Engineer: The surface our nanobody covers is a patch of loops and neighbouring helices on a bacterial ankyrin repeat domain-containing protein, with both hydrophobic and charged side chains.

The target is: MRKVEMDVYRLHDSILNHWNVTANRLLEQGVDRNARYEDETTPVMWAARAQNVEMVRRLIELGADLQAEDSFGLVAFDHAAIAGEFRMGAYTAASVEIMKLLEENGGHRQ

The starting nanobody is: EVQLVESGGGVVQPGGSLRLSCVASRITVDTDIYAWYRQTPGNQRDWLATILSAYFKKYADSVKGRFTVSRDNAKNTVYLQMNSLRPEDTALYYCRDYFNPYWGQGTLVTVSS

The two are predicted to dock like this:
């Protein structure tokens, strides 16, 4: 696996596991904040899926593309909604906050 | 095993209709997410539609108003209703489960006079 591909994997994996110091270090080292991973997913989609409010906020600050679509046509807002519904059909406080953050910054569902 | 099997393709005249089917061995009502794609030779698969729940469906602009995605939980089947078909809709059509990374063989749709 090439270094670029490994760094993209590490960024998404760090975000998934809430290892936010590691995720921020990777972004500071130049890993693309809009890098496409499995199924054309982006870091902010993975932050939303993982209910990682801190990294959603950080990626918004860094100008992440909140309207990017994965291979299922889903945007980060959709990933936040699915994360809440998928966990027994109830939105968590984190999912609500993430959907609000995304909506306020132009990442609303199309 | 666990596969999605597409069917319902065929030859149809422009302006015609077809309904494609996607049968899955594991459909969980309300939480399963499915999408339809199509592919022409030499090109990547184009996303067409996604069904997320009974109340949320999303469509690519190229098919909005002409294609409808739906599901029948009793039959473990997802459908793509294609109306007002055009020659440019000729393609191999695939469905995919959000939680299952495998592609089926697809079903061929040919729109020709």
């Amino acid at each position: 696996m090439r270094k670029v591909e490994m760094d993209v994997y590490r960024l998404h994996d760090s975000i998934l596991n809430h290892w936010n110091v590691t995720a921020n270090r990777l972004l500071e080292q130049g890993v693309d904040r809009n890098a496409r991973y499995e199924d054309e997913t982006t870091p902010v989609m993975w932050a939303a899926r993982a209910q990682n409010v801190e990294m959603v906020r950080r990626l918004i600050e860094l100008g992440a593309d909140l309207q990017a679509e994965d291979s299922f046509g889903l945007v980060a807002f959709d990933h936040a909604a699915i994360a809440g519904e998928f966990r027994m059909g109830a939105y968590t406080a984190a999912s609500v906050e993430i959907m609000k953050l995304l909506e306020e910054n132009g990442g609303h569902r199309q | 095993e666990v596969q999605l099997v597409e069917s319902g393709g065929g030859v149809v005249q422009p302006g015609g209709s077809l309904r494609l089917s996607c049968v899955a061995s594991r459909i969980t009502v309300d939480t399963d997410i499915y999408a339809w794609y199509r592919q022409t030779p030499g090109n990547q698969r184009d996303w067409l539609a996604t069904i997320l729940s009974a109340y949320f469906k999303k469509y690519a602009d190229s098919v909005k108003g002409r294609f409808t995605v739906s599901r029948d939980n009793a039959k473990n089947t997802v459908y793509l209703q294609m109306n007002s078909l055009r020659p440019e809709d000729t393609a191999l059509y695939y469905c995919r489960d959000y939680f299952n990374p495998y592609w089926g063989q697809g079903t061929l749709v040919t729109v020709s006079s």

Analyst: Every structure and binding effect here is computed, not measured. Numbering runs sequentially along each chain, without an antibody scheme.

Engineer: What do F56D, R96H and Y98L do together?

Analyst: That design scores far below the start. Originally, binder Phe56 in CDR2 rests against target Arg109. In CDR3, Arg96 forms a salt bridge with target Asp39, Tyr98 hydrogen-bonds to target Arg49, and both touch target Phe72. The variant has no reliable pose, and no single substitution can be blamed.

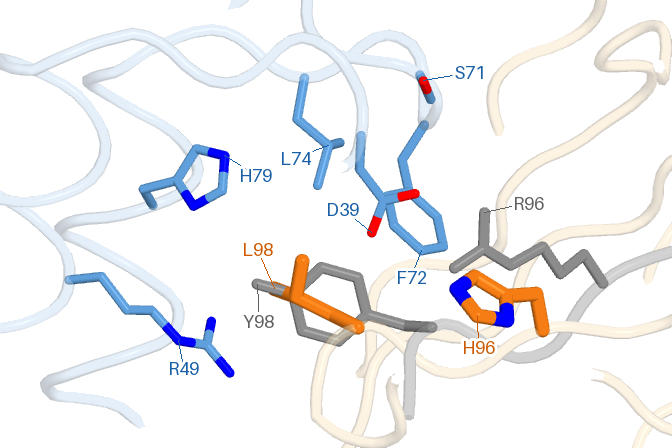
Y98L and R96H near target Asp39, Arg49 and Phe72, with old side chains gray, new ones orange and target residues blue. Dashes in these pictures mark polar contacts in a single prediction; the discussion ignores those that don't recur across predictions.

Engineer: What about L52F in CDR2?

Analyst: It is predicted to bind worse. Binder Leu52 sits against target Leu74 and Ile82. A rigid ring may be too bulky there, though its placement is uncertain.

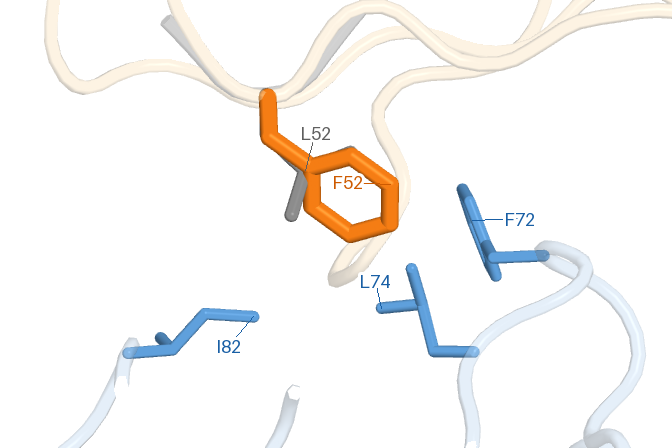
L52F laid onto the earlier pose, beside target Leu74 and Ile82.

Engineer: And Y98E?

Analyst: Predicted affinity is far lower, with no dependable pose. Glutamate could in principle pair with target Arg49, but it removes the ring lying against target Phe72 and Leu74. That hydrophobic packing probably matters more.

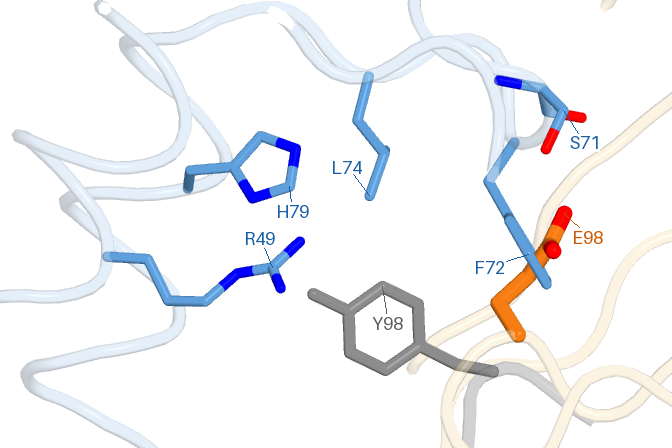
Y98E laid onto the earlier pose, near target Arg49, Phe72 and Leu74.

Engineer: How does T31L in CDR1 fare?

Analyst: It scores about level with the start and is not kept. Binder Thr31 touches target Phe86; leucine also reaches target Glu85, without evident benefit.

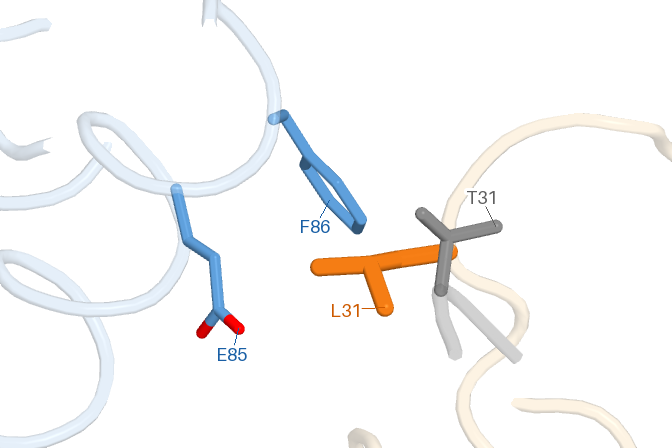
T31L beside target Glu85 and Phe86.

Engineer: Suppose we combine T31D, R96Y and D97G.

Analyst: The design scores far below the start and cannot be placed reliably. Losing binder Arg96's charge beside target Asp39 is one plausible cause. Binder Asp97 only grazes target Phe72, but glycine could loosen CDR3.

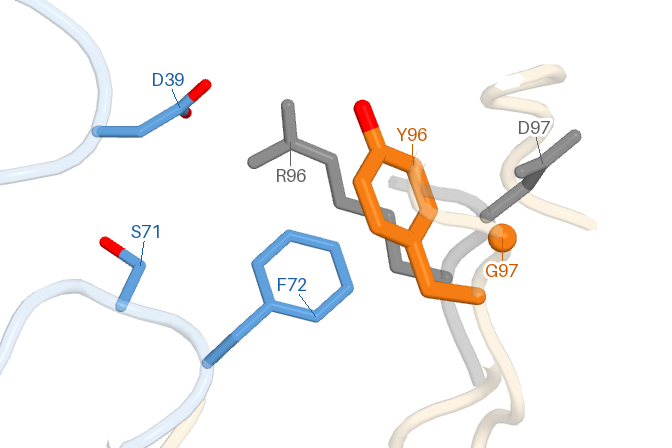
R96Y and D97G near target Asp39, Ser71 and Phe72.

Engineer: What about L52E, F56W and Y98F?

Analyst: Predicted affinity is lower, and the pose is uncertain. Binder Glu52 brings a charge where leucine meets target Leu74 and Ile82, which may be costly, but this design cannot separate the substitutions.

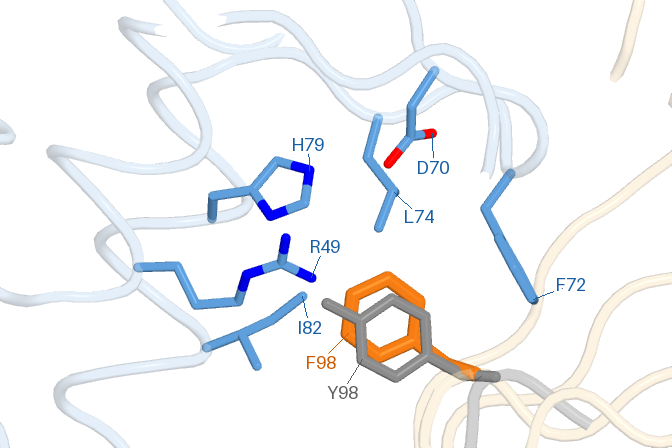
Y98F near target Arg49, Phe72 and His79.

Engineer: And T31N, L52P and R96F?

Analyst: That design is predicted to bind far worse, with no trustworthy pose. Proline may distort CDR2, and phenylalanine cannot replace the salt bridge to target Asp39.

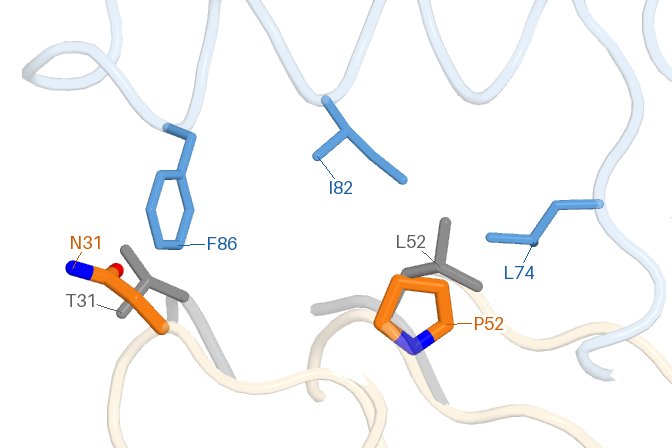
L52P and T31N laid onto the earlier pose, near target Leu74, Ile82 and Phe86.

Engineer: What does Y98F do alone?

Analyst: It scores above the start and becomes the best design so far. Binder Phe98 gives up the hydrogen bond to target Arg49 but packs against that residue, keeps target Phe72 and Leu74, and adds His79 and Ile82. The ring seems to settle better without its hydroxyl. That points to L52E, F56W or both as the trouble in the earlier combination.

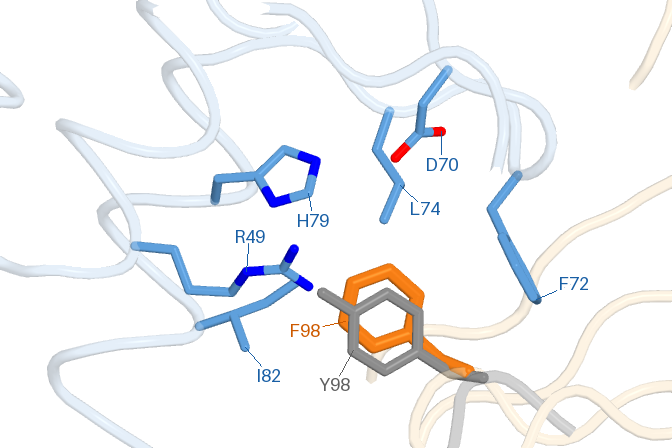
Y98F among target Arg49, Phe72, Leu74, His79 and Ile82.

Engineer: Building on that, what about I33T, F98V and P101L?

Analyst: Predicted affinity is far lower, and no clear pose emerges. Valine removes the ring just discussed, and threonine is smaller and more polar than binder Ile33, which touches target Ile82. Both could weaken hydrophobic packing. Binder Pro101 only brushes target Asp39, though it may shape CDR3.

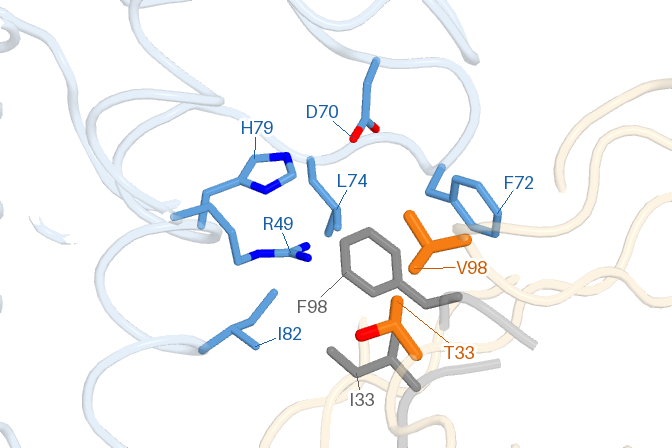
F98V and I33T near target Phe72, Leu74 and Ile82.

Engineer: And D97E?

Analyst: Predicted binding is essentially unchanged, so Asp97 stays. Either acid only grazes target Phe72. Elsewhere, binder Ile33, Thr50 and Leu52 gain packing while Phe98 loses some, perhaps an even trade.

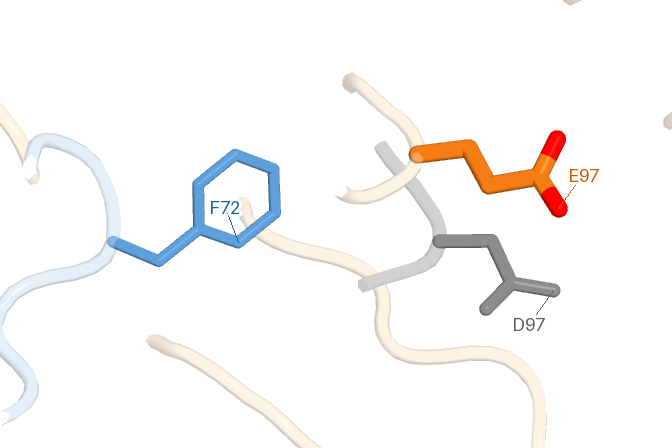
D97E near target Phe72.

Engineer: What about Y55T in CDR2?

Analyst: It scores about the same as the best design so far and is not kept. Neither side chain makes a lasting contact with the target.

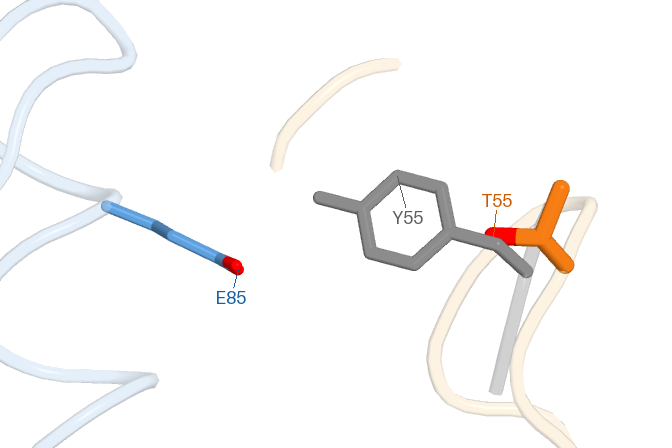
Y55T with target Glu85.

Engineer: How do T31N, K58A and F99D fare?

Analyst: Together they are predicted to bind worse. Binder Lys58 hydrogen-bonds to the backbone of target Gly73 and forms a salt bridge with target Asp78; alanine loses both, a plausible cause. Binder Asp99 trades phenylalanine's packing against target Ile82 and Phe86 for a salt bridge with target Arg87. Binder position 31 skims target Phe86 either way.

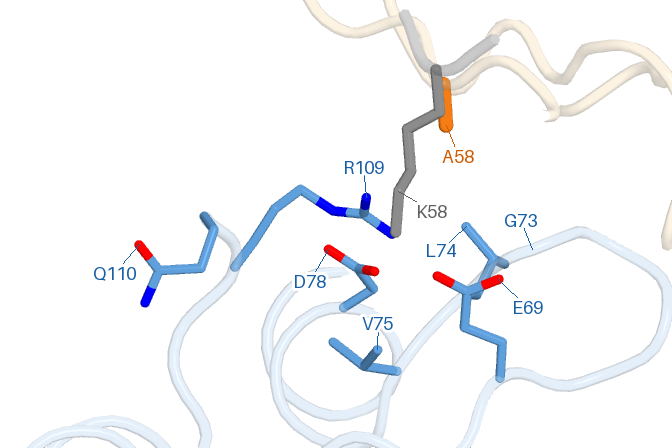
K58A near target Gly73, Asp78 and Arg109.

Engineer: And T31R, F56Y and F99D?

Analyst: Predicted affinity is higher, so these join Phe98 in the best design so far. Binder Arg31 lies against target Phe86 and Arg87, hydrogen-bonding to the latter's backbone. Binder Tyr56 exchanges contact with target Arg109 for Phe86 and hydrogen-bonds to target Asp78, a natural partner for a hydroxyl. Binder Asp99 again pairs with target Arg87. The added polar contacts may help, but no substitution earns the credit alone.

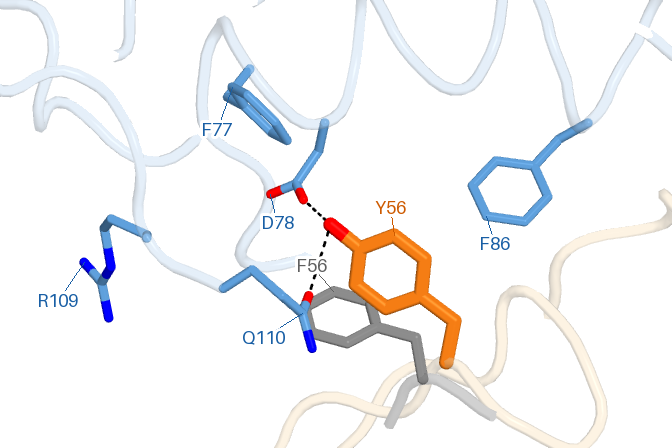
F56Y near target Asp78, Phe86 and Arg109.

Engineer: From there, what does T50L in CDR2 do?

Analyst: It scores far below the best design so far, without a reliable pose. Binder Thr50 hydrogen-bonds to the backbone of target Phe72. Leucine has no hydroxyl for that bond and probably crowds the site.

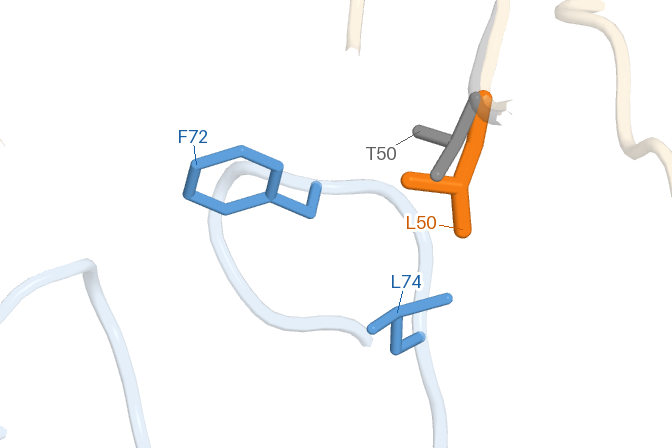
T50L laid onto the earlier pose, beside target Phe72 and Leu74.

Engineer: What about R31D, A35Y and K58V?

Analyst: The design is predicted to bind far worse, and its pose is unresolved. Aspartate replaces the long arginine that reaches target Phe86 and Arg87, and valine cannot form the salt bridge to target Asp78. Binder Ala35 already touches target Phe72, so tyrosine may not fit.

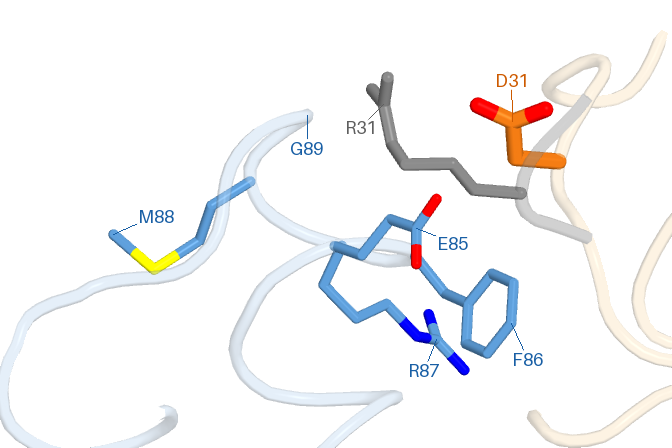
R31D laid onto the earlier pose, near target Glu85, Phe86 and Arg87.

Engineer: And D32A, A54E and N100Y, one in each CDR?

Analyst: This scores above the best design so far, and all three are kept. None of these positions steadily touches the target, before or after. Elsewhere, binder Tyr56 gains target Ala81 and binder Phe98 gains target His79, while binder Leu52 loses target Leu74 and binder Asp99 loses its salt bridge. These shifts do not clearly explain the gain.

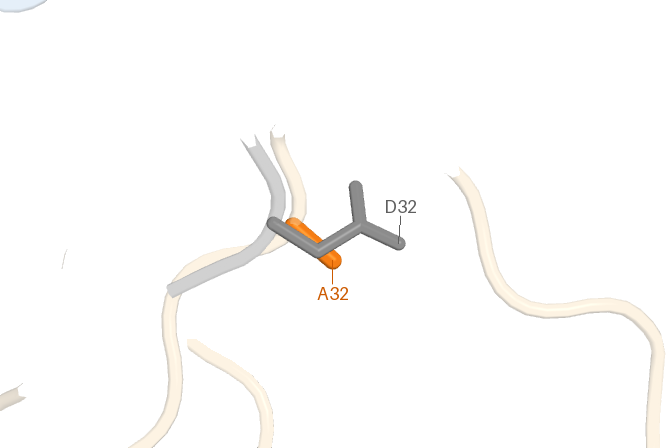
D32A, with no target residue close enough to draw.

Engineer: What happens with I33M, Y56W and F98V?

Analyst: Predicted affinity is far lower, with no dependable pose. Valine probably cannot fill binder Phe98's place among target Arg49, Phe72, Leu74 and His79. Tryptophan lacks tyrosine's hydroxyl for target Asp78, and methionine may fit differently against target Ile82, so the cause could be shared.

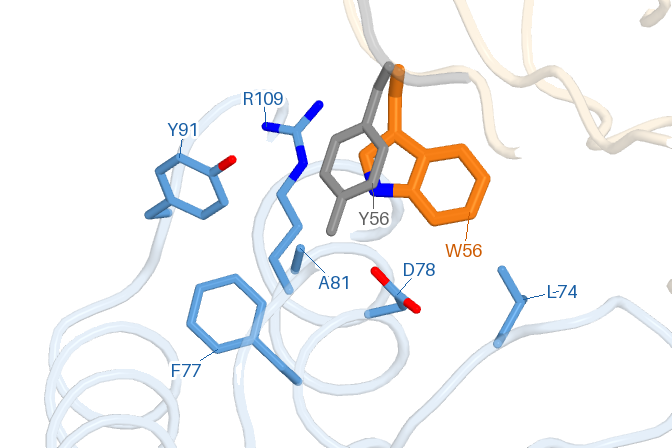
Y56W laid onto the earlier pose, near target Asp78, Ala81 and Arg109.

Engineer: Which design is best overall?

Analyst: The one carrying T31R, D32A, A54E, F56Y, Y98F, F99D and N100Y. It is predicted to bind far better than the start, with a confidently modelled interface.

Its sequence is: EVQLVESGGGVVQPGGSLRLSCVASRITVDRAIYAWYRQTPGNQRDWLATILSEYYKKYADSVKGRFTVSRDNAKNTVYLQMNSLRPEDTALYYCRDFDYPYWGQGTLVTVSS

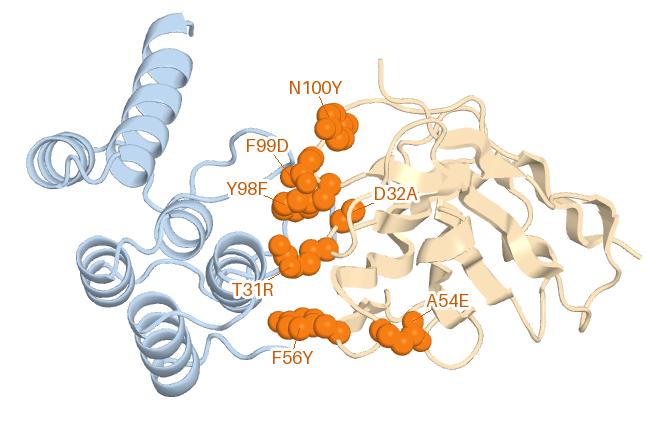
The final complex, with the target pale blue, the binder pale orange and substituted side chains as orange spheres.

Engineer: So what does this target want from a binder?

Analyst: The predictions favor surrounding target Phe72. The binder does this with a small Ala35, a phenylalanine at 98, and Arg96, which also pairs with target Asp39. Binder Thr50, Lys58 and the framework's Tyr37 and Trp47 hydrogen-bond to the target backbone from Ser71 to Gly73, though those framework positions are never varied.

Nearby, the predictions favor aliphatic binder Ile33 and Leu52 against target Ile82, binder Tyr56 and Lys58 as polar partners for target Asp78, and binder Arg31 along target Phe86. Binder Asp99's salt bridge does not persist in the best design.

Single substitutions argue against leucine at binder position 50, phenylalanine at 52 and glutamate at 98. The predictions also disfavor replacing binder Arg96 or Lys58, or enlarging Ala35, but that evidence comes only from combined substitutions.